A lone tyrosine, set among alanines and acidic side chains on a helical surface, marks the site where a nanobody is modelled against the anti-sigma factor antagonist from Micromonospora. All structures and binding effects described here are computed, and none has been measured.

Target sequence: MKVARHAGDDGVVRLALAGELEMATVETLYDTVAEAIAAGRPGRLVIDLAGVTFCDSTGIGALLDARAAANSSGVAFQATNPRGVTRRTMQITGVFEVLTGATAA

Starting nanobody: QVQLVESGGGSVQAGGSLRLSCAASGRSILFLNMAWFRQAPGKERENVAVITAVENNTYYAESVKGRFTISRDNAKNTVYLQMNSLKPEDTAVYYCAAAPPRSSIVTLPSAYDYWGQGTQVTVSS

Modelled complex:
């Protein structure tokens, strides 16, 4: 899994994920999120899932962990562009709205 | 690569208090399970306390419940163990340990990838 990081002037950090989000790859997401929060604490963190080709329950858990960590650090969280099986998995497990909607904090 | 450095150990009379610190470098502890273990002479290393990544769920060995408190400060990248009402049987080398979250039993030493060198705590009668 690869991550492309883009920091905007508006206090938004975008992390574009590409590849598979599963047990062998979730540490890359964890490290990238921790760095984004530490590097000036953005107002919002956006995880772009358009390039994610596979996501299992471990991957979903990592996204929820990233959301919880962002919220506890005062950083708003949003996942965007889940597609195909990833989107359907999020919908079936009931986390689609939690991960893709605007967060209160 | 995570490096862990313990401090705050020392000698204290029974009934006293000590606060141990574990400073982490190399990675943020935000997504790490953090734990304290201890090893007394002639005994196996045992879990003292765990604080989980992200949600900060805590677990304590029965022998220390109500006396010891684990906490973390993510901004300082540091984990603490507040030890109150110390007893001579608490005498040991105390180790800080860290691991990414996974489906391991978090009270086992094998669940942890990174270890500090330890700090001695001695409690005299």
């Amino acid at each position: 899994m690869k991550v492309a990081r883009h920091a905007g002037d508006d206090g938004v950090v975008r992390l574009a994920l590409a590849g598979e989000l599963e047990m062998a790859t979730v540490e890359t997401l964890y490290d990238t999120v921790a760095e984004a929060i530490a590097a000036g604490r953005p107002g919002r963190l956006v995880i772009d899932l358009a390039g994610v080709t596979f996501c299992d329950s471990t991957g979903i858990g990592a996204l929820l962990d990233a959301r919880a960590a962002a919220n506890s650090s005062g950083v708003a969280f949003q996942a965007t562009n889940p597609r195909g099986v990833t989107r359907r998995t999020m919908q079936i497990t009931g986390v689609f709205e939690v991960l893709t909607g605007a967060t209160a904090a | 690569q995570v490096q862990l450095v313990e401090s705050g150990g020392g000698s204290v009379q029974a009934g006293g208090s000590l606060r141990l610190s574990c400073a982490a470098s190399g990675r943020s502890i935000l997504f790490l399970n953090m734990a304290w273990f201890r090893q007394a002479p002639g005994k196996e290393r045992e879990n003292v306390a765990v604080i989980t990544a992200v949600e900060n769920n805590t677990y304590y060995a029965e022998s220390v419940k109500g006396r010891f408190t684990i906490s973390r400060d993510n901004a300082k990248n540091t984990v603490y163990l507040q030890m109150n009402s110390l007893k001579p049987e608490d005498t040991a080398v105390y180790y800080c340990a860290a691991a990414p979250p996974r489906s391991s039993i978090v009270t086992l030493p094998s669940a942890y990838d990174y270890w500090g060198q330890g700090t001695q705590v001695t409690v005299s009668s």

Residues are numbered sequentially along each chain, without an antibody numbering scheme. All substitutions are in the binder, and each variant is compared with the reference, the best design up to that point.

The first variant combines R27H in CDR1 with P100R and P101E in CDR3. Binder Arg27 forms a salt bridge with target Asp31, while Pro100 and Pro101 rest on target Glu27 and Tyr30, respectively. Predicted binding is essentially unchanged, and the starting design remains the reference. The variant cannot be placed reliably on the target, so contacts offer no explanation.

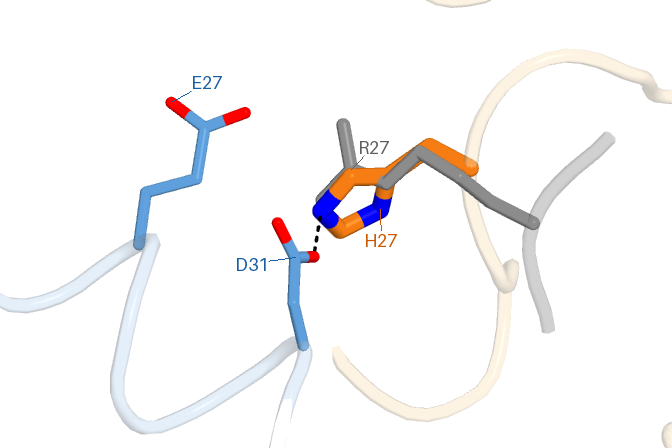
R27H beside target Glu27 and Asp31, with the old side chain in gray, the new one in orange and target residues in blue. Only one of the repeated predictions is pictured each time, with dashes for its possible hydrogen bonds; only those that persist from model to model count as bonds in the text.

V54Y replaces a CDR2 valine that lies against target Ala68. It is expected to enhance affinity and enters the reference. Tyr54 covers target Ala68 and Ala69 and hydrogen-bonds to Asp65. These gains apparently outweigh losses elsewhere: binder Arg27 trades its salt bridge for contact with target Tyr30, and binder Phe31 loses target Ala34 and Ala66.

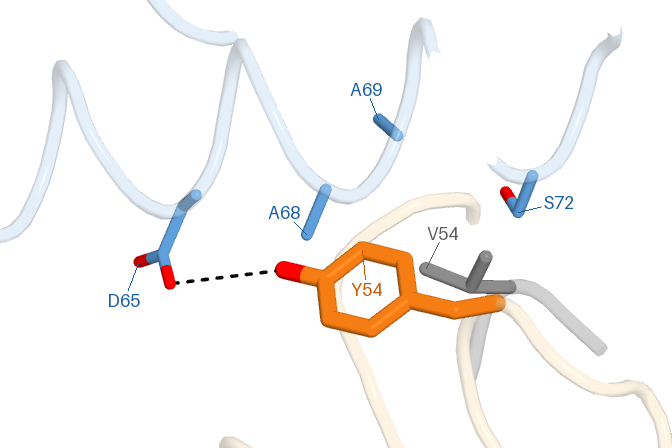
V54Y near target Asp65, Ala68, Ala69 and Ser72, with the old binder laid onto the new pose.

P101L changes a proline that now has no steady target contact. The variant comes out ahead in the prediction and is kept. Leu101 packs against target Tyr30 and Asp65, binder Arg27 leaves that tyrosine to regain its salt bridge, and Phe31 recovers both alanines. The longer hydrophobic side chain probably helps seat CDR1 as well as CDR3.

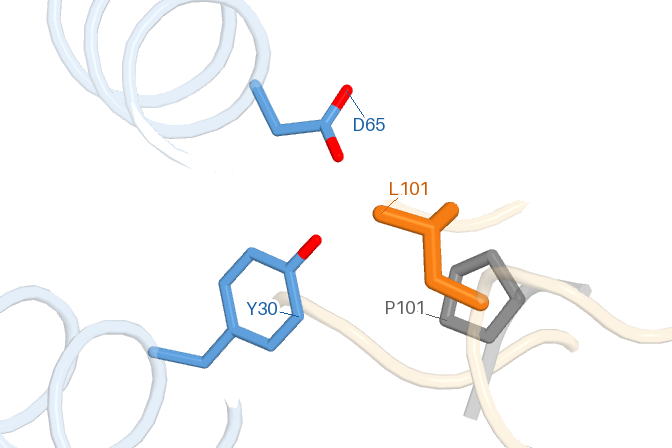
P101L near target Tyr30 and Asp65, with the old binder laid onto the new pose.

Y54A replaces the tyrosine that hydrogen-bonds to target Asp65 and covers Ala68 and Ala69. The substitution is computed to be unfavorable. Ala54 only grazes target Ala68 and Ser72, and the Arg27 salt bridge and the two recovered Phe31 contacts are lost again. A methyl group seems too small to span this part of the helix.

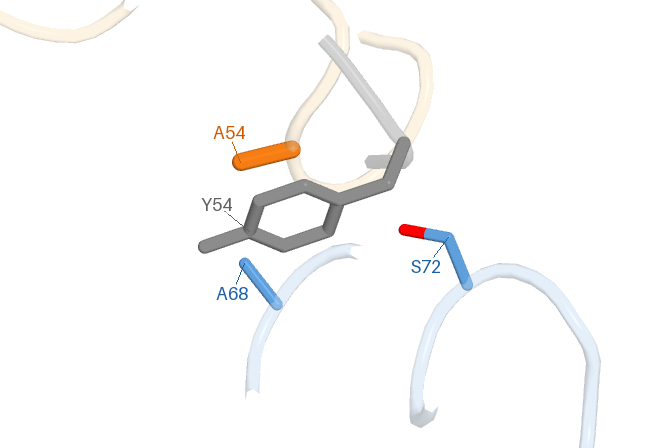
Y54A near target Ala68 and Ser72, with the old binder laid onto the new pose.

L30F enlarges a CDR1 leucine that touches target Ala34 and Ala69. It is predicted to diminish binding sharply. No dependable pose emerges, possibly because the rigid ring does not fit where the leucine sits.

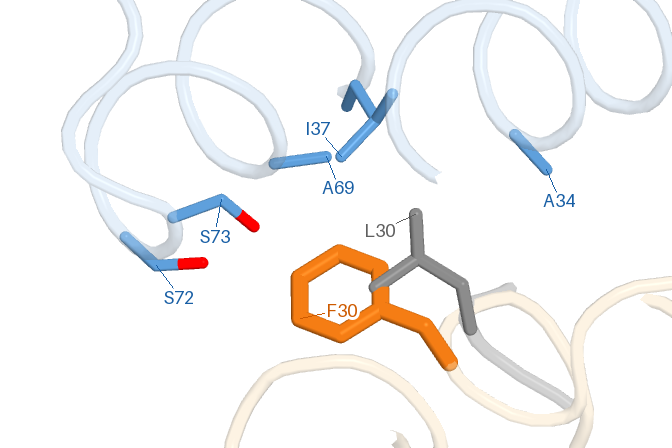
L30F with target Ala34, Ile37, Ala69, Ser72 and Ser73.

R27F exchanges the arginine, now paired with both Glu27 and Asp31 of the target, for an aromatic residue. This is expected to hurt considerably. The binder's placement becomes uncertain, and the likely cause is that a neutral ring cannot form salt bridges with the two carboxylates.

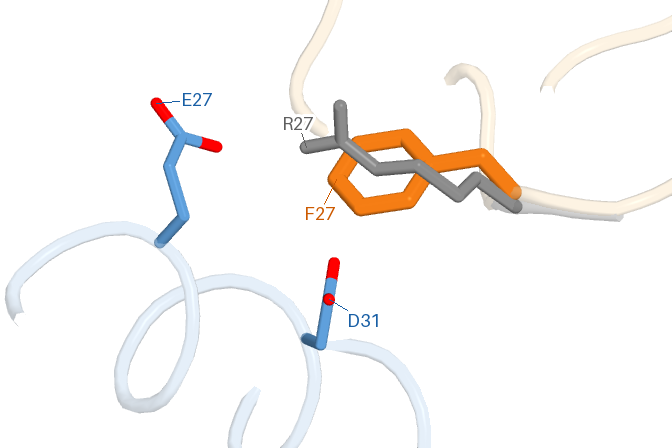
R27F beside target Glu27 and Asp31, with the variant laid onto the earlier pose.

F31R and Y54M are made together. Binder Phe31 contacts target Tyr30, Val33, Ala34, Asp65, Ala66 and Ala69, while Tyr54 lies along Asp65, Ala68 and Ala69. The pair comes out far behind in the prediction and yields no trustworthy complex. A charge on this largely nonpolar patch may be costly, but the two effects cannot be separated.

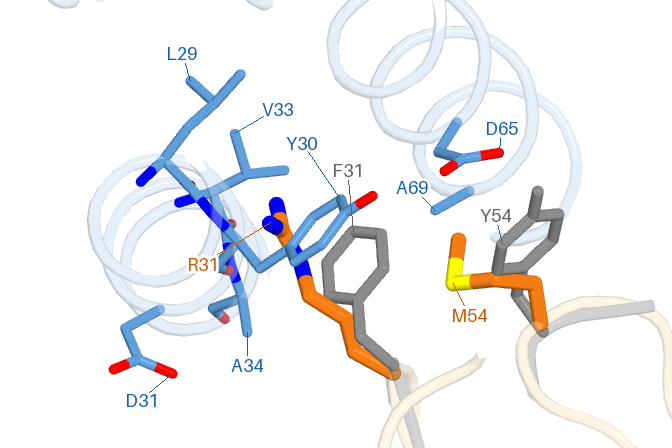
F31R and Y54M laid onto the earlier pose, near target Tyr30, Val33, Ala34, Asp65 and Ala69.

F31H alone puts a smaller, more polar ring on the patch that the phenylalanine occupies. It is expected to reduce affinity greatly. The pose is again unresolved, which suggests that this position needs hydrophobic bulk as well as a flat ring.

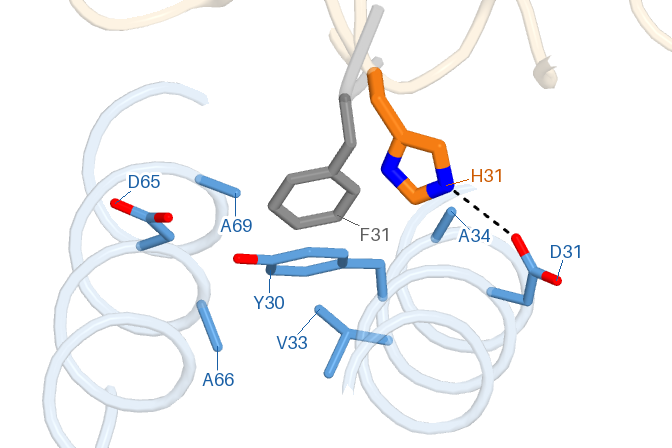
F31H among target Tyr30, Val33, Ala34, Asp65, Ala66 and Ala69.

S28L replaces a CDR1 serine that just brushes target Ala34. The substitution is predicted to boost binding and is carried forward. Leu28 lies against target Ala34 and Glu35, probably burying surface that serine is too short to cover.

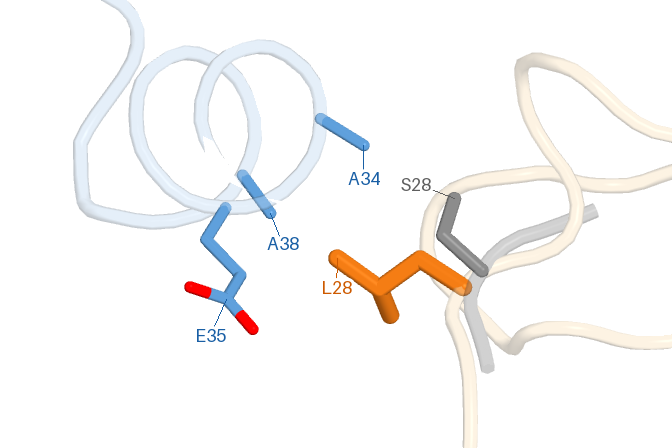
S28L with target Ala34, Glu35 and Ala38.

The next variant pairs Y54I with P100R. Tyr54 hydrogen-bonds to target Asp65 and covers Ala68 and Ala69, whereas Pro100 hardly reaches target Glu27. The combination is computed to be favorable and becomes the reference. Ile54 keeps the same neighbors without the hydrogen bond, and Arg100 packs against Glu27. This comparison alone cannot assign the gain to either substitution.

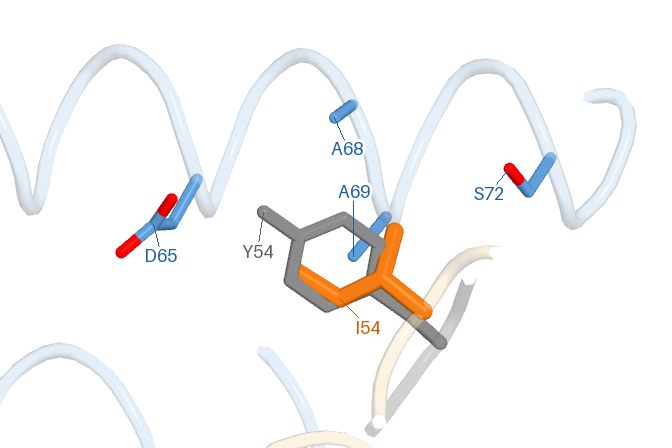
Y54I with target Asp65, Ala68, Ala69 and Ser72.

R100P returns the arginine lying against target Glu27 to proline, leaving Ile54 in place. The variant comes out behind in the prediction. Contact with Glu27 becomes marginal again, which supports a contribution from Arg100 itself. Its reach and positive charge plausibly suit the glutamate, although no salt bridge is modelled.

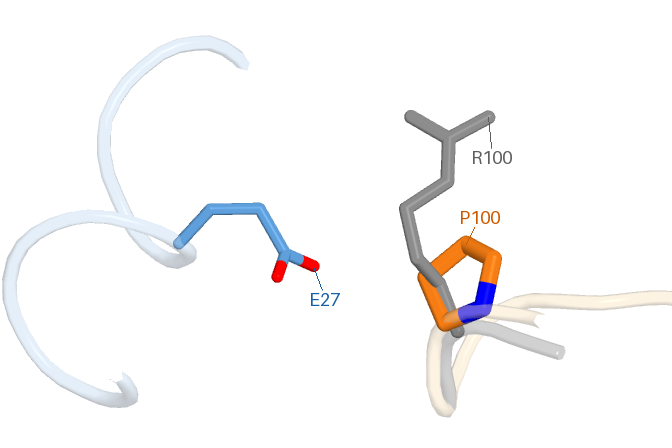
R100P beside target Glu27.

L30I swaps the leucine touching target Ala34 and Ala69 for its isomer. The change is computed to be strongly unfavorable. Ile30 retains Ala34 but loses Ala69, so branching next to the backbone appears to be a poor fit here.

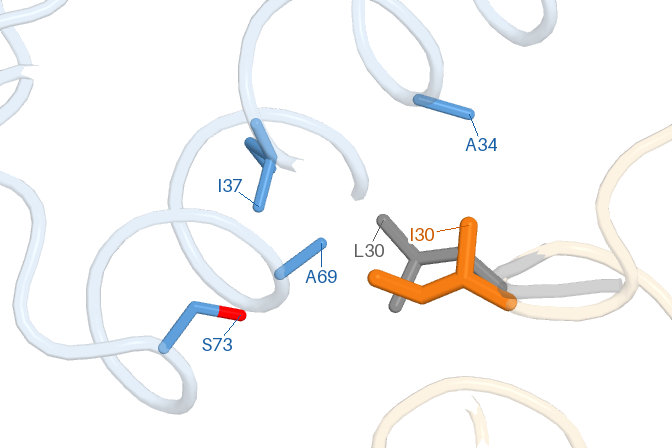
L30I with target Ala34, Ile37, Ala69 and Ser73.

L28S restores serine in place of the leucine resting on target Ala34 and Glu35. It is expected to hurt. Only a faint contact with Ala34 remains, consistent with the leucine's added packing being useful.

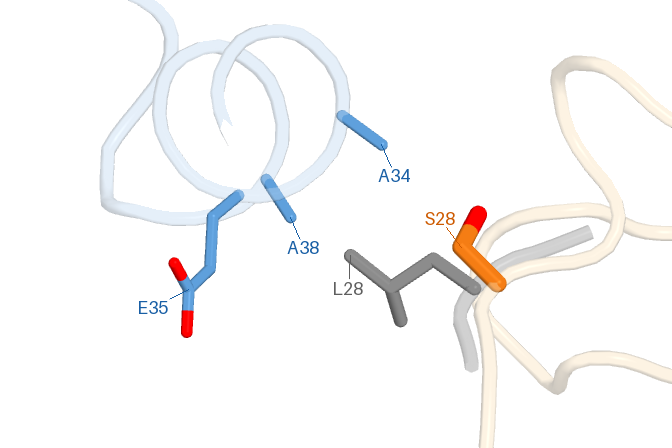
L28S with target Ala34, Glu35 and Ala38.

A99G removes the methyl group from a CDR3 alanine with no persistent target contact. Predicted binding stays about level, and the substitution is not adopted. Glycine does not engage the target either.

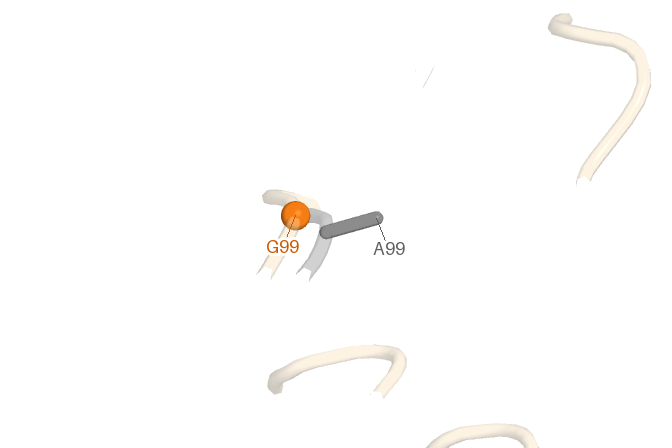
A99G, with no target residue close enough to be drawn.

R27Y places tyrosine where arginine bridges target Glu27 and Asp31. It is predicted to diminish binding substantially, and no reliable pose results. As with phenylalanine, loss of charge is the likely reason. The earlier R27H variant showed no such drop, but it carried two other substitutions and was compared with the starting design, which has only one of these salt bridges.

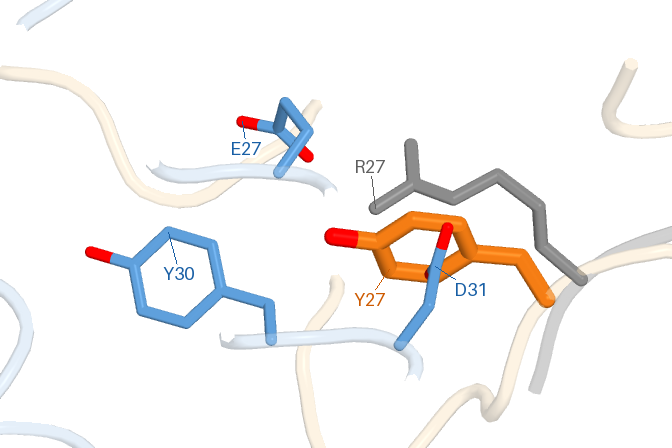
R27Y near target Glu27, Tyr30 and Asp31, with the variant laid onto the earlier pose.

L30F is tried on the current reference, where the leucine still touches target Ala34 and Ala69. Once more it comes out far behind in the prediction. This time Phe30 is modelled against both alanines and target Ile37. The contacts do not explain the loss, though a mismatch in shape would fit both this result and L30I.

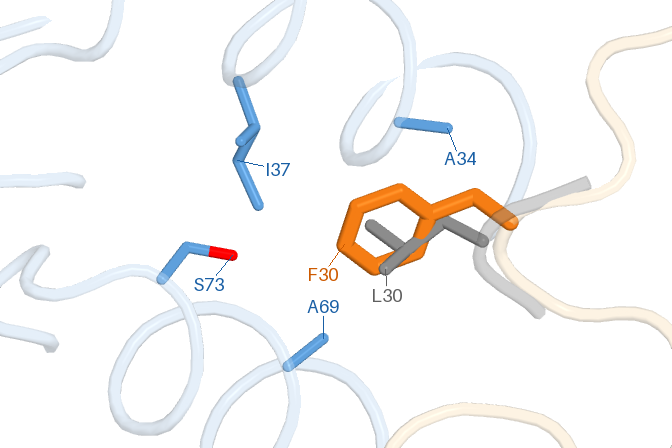
L30F with target Ala34, Ile37, Ala69 and Ser73.

Another variant combines L32F, I54Y and A99G. Binder Leu32 in CDR1 and Ala99 have no steady target contacts, while Ile54 touches target Asp65, Ala68 and Ala69. Together the substitutions are expected to help, and all three are kept. Tyr54 regains its hydrogen bond to Asp65, whereas Phe32 and Gly99 make no lasting contact. The bond may contribute, as may indirect effects on loop shape, but no single substitution can be credited.

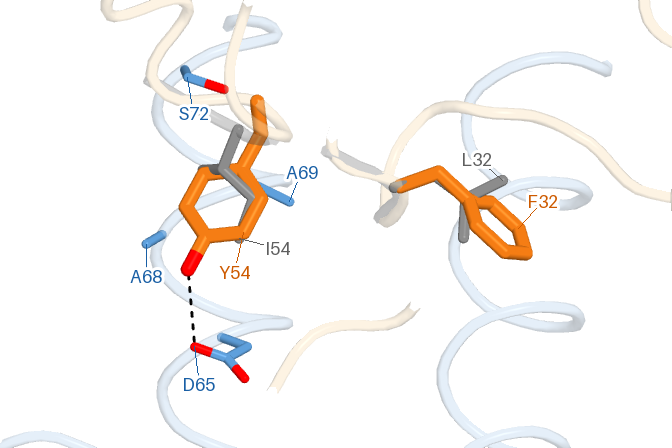
I54Y and L32F with target Asp65, Ala68, Ala69 and Ser72.

F31T and R100F change the phenylalanine on the target patch around Tyr30, Ala34 and Ala69 and the arginine against target Glu27. The pair is expected to reduce affinity severely. No well-defined complex is obtained. Loss of the ring at position 31 would agree with the F31H result, but removing Arg100 may also matter.

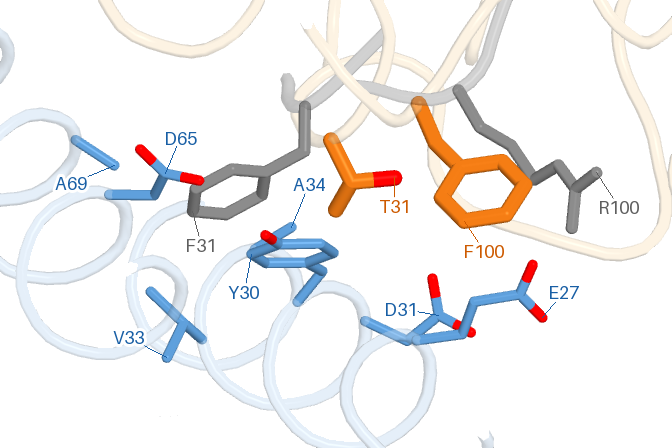
F31T and R100F near target Glu27, Tyr30, Val33, Ala34, Asp65 and Ala69.

The best design overall carries S28L, L32F, V54Y, A99G, P100R and P101L. It comes out far ahead of the starting nanobody in the prediction, and its interface is modelled with confidence.

Final nanobody: QVQLVESGGGSVQAGGSLRLSCAASGRLILFFNMAWFRQAPGKERENVAVITAYENNTYYAESVKGRFTISRDNAKNTVYLQMNSLKPEDTAVYYCAAGRLRSSIVTLPSAYDYWGQGTQVTVSS

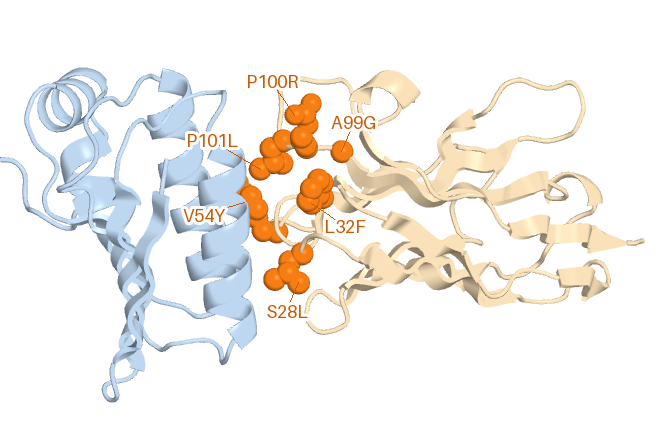
The final complex, with the target in pale blue, the binder in pale orange and side chains that differ from the start as orange spheres.

The predictions favor a binder that covers the target's alanine-rich helical face with well-fitted hydrophobic side chains and meets its acidic edge with arginine. At the center, they favor binder Phe31 on the patch beside target Tyr30 and binder Leu30 across target Ala34 and Ala69. Binder Leu28 extends the packing to target Ala34 and Glu35, and Leu101 extends it to target Tyr30 and Asp65. Position 54 calls for a large side chain along target Asp65, Ala68 and Ala69, where tyrosine adds a hydrogen bond and isoleucine also appears in a favored variant. Binder Arg27 pairs with target Glu27 and Asp31, and Arg100 lies against the same glutamate.

The substitutions to avoid, by these predictions, are phenylalanine or tyrosine at binder position 27, isoleucine or phenylalanine at 30, polar or charged residues at 31, and short side chains such as serine at 28, alanine at 54 and proline at 100.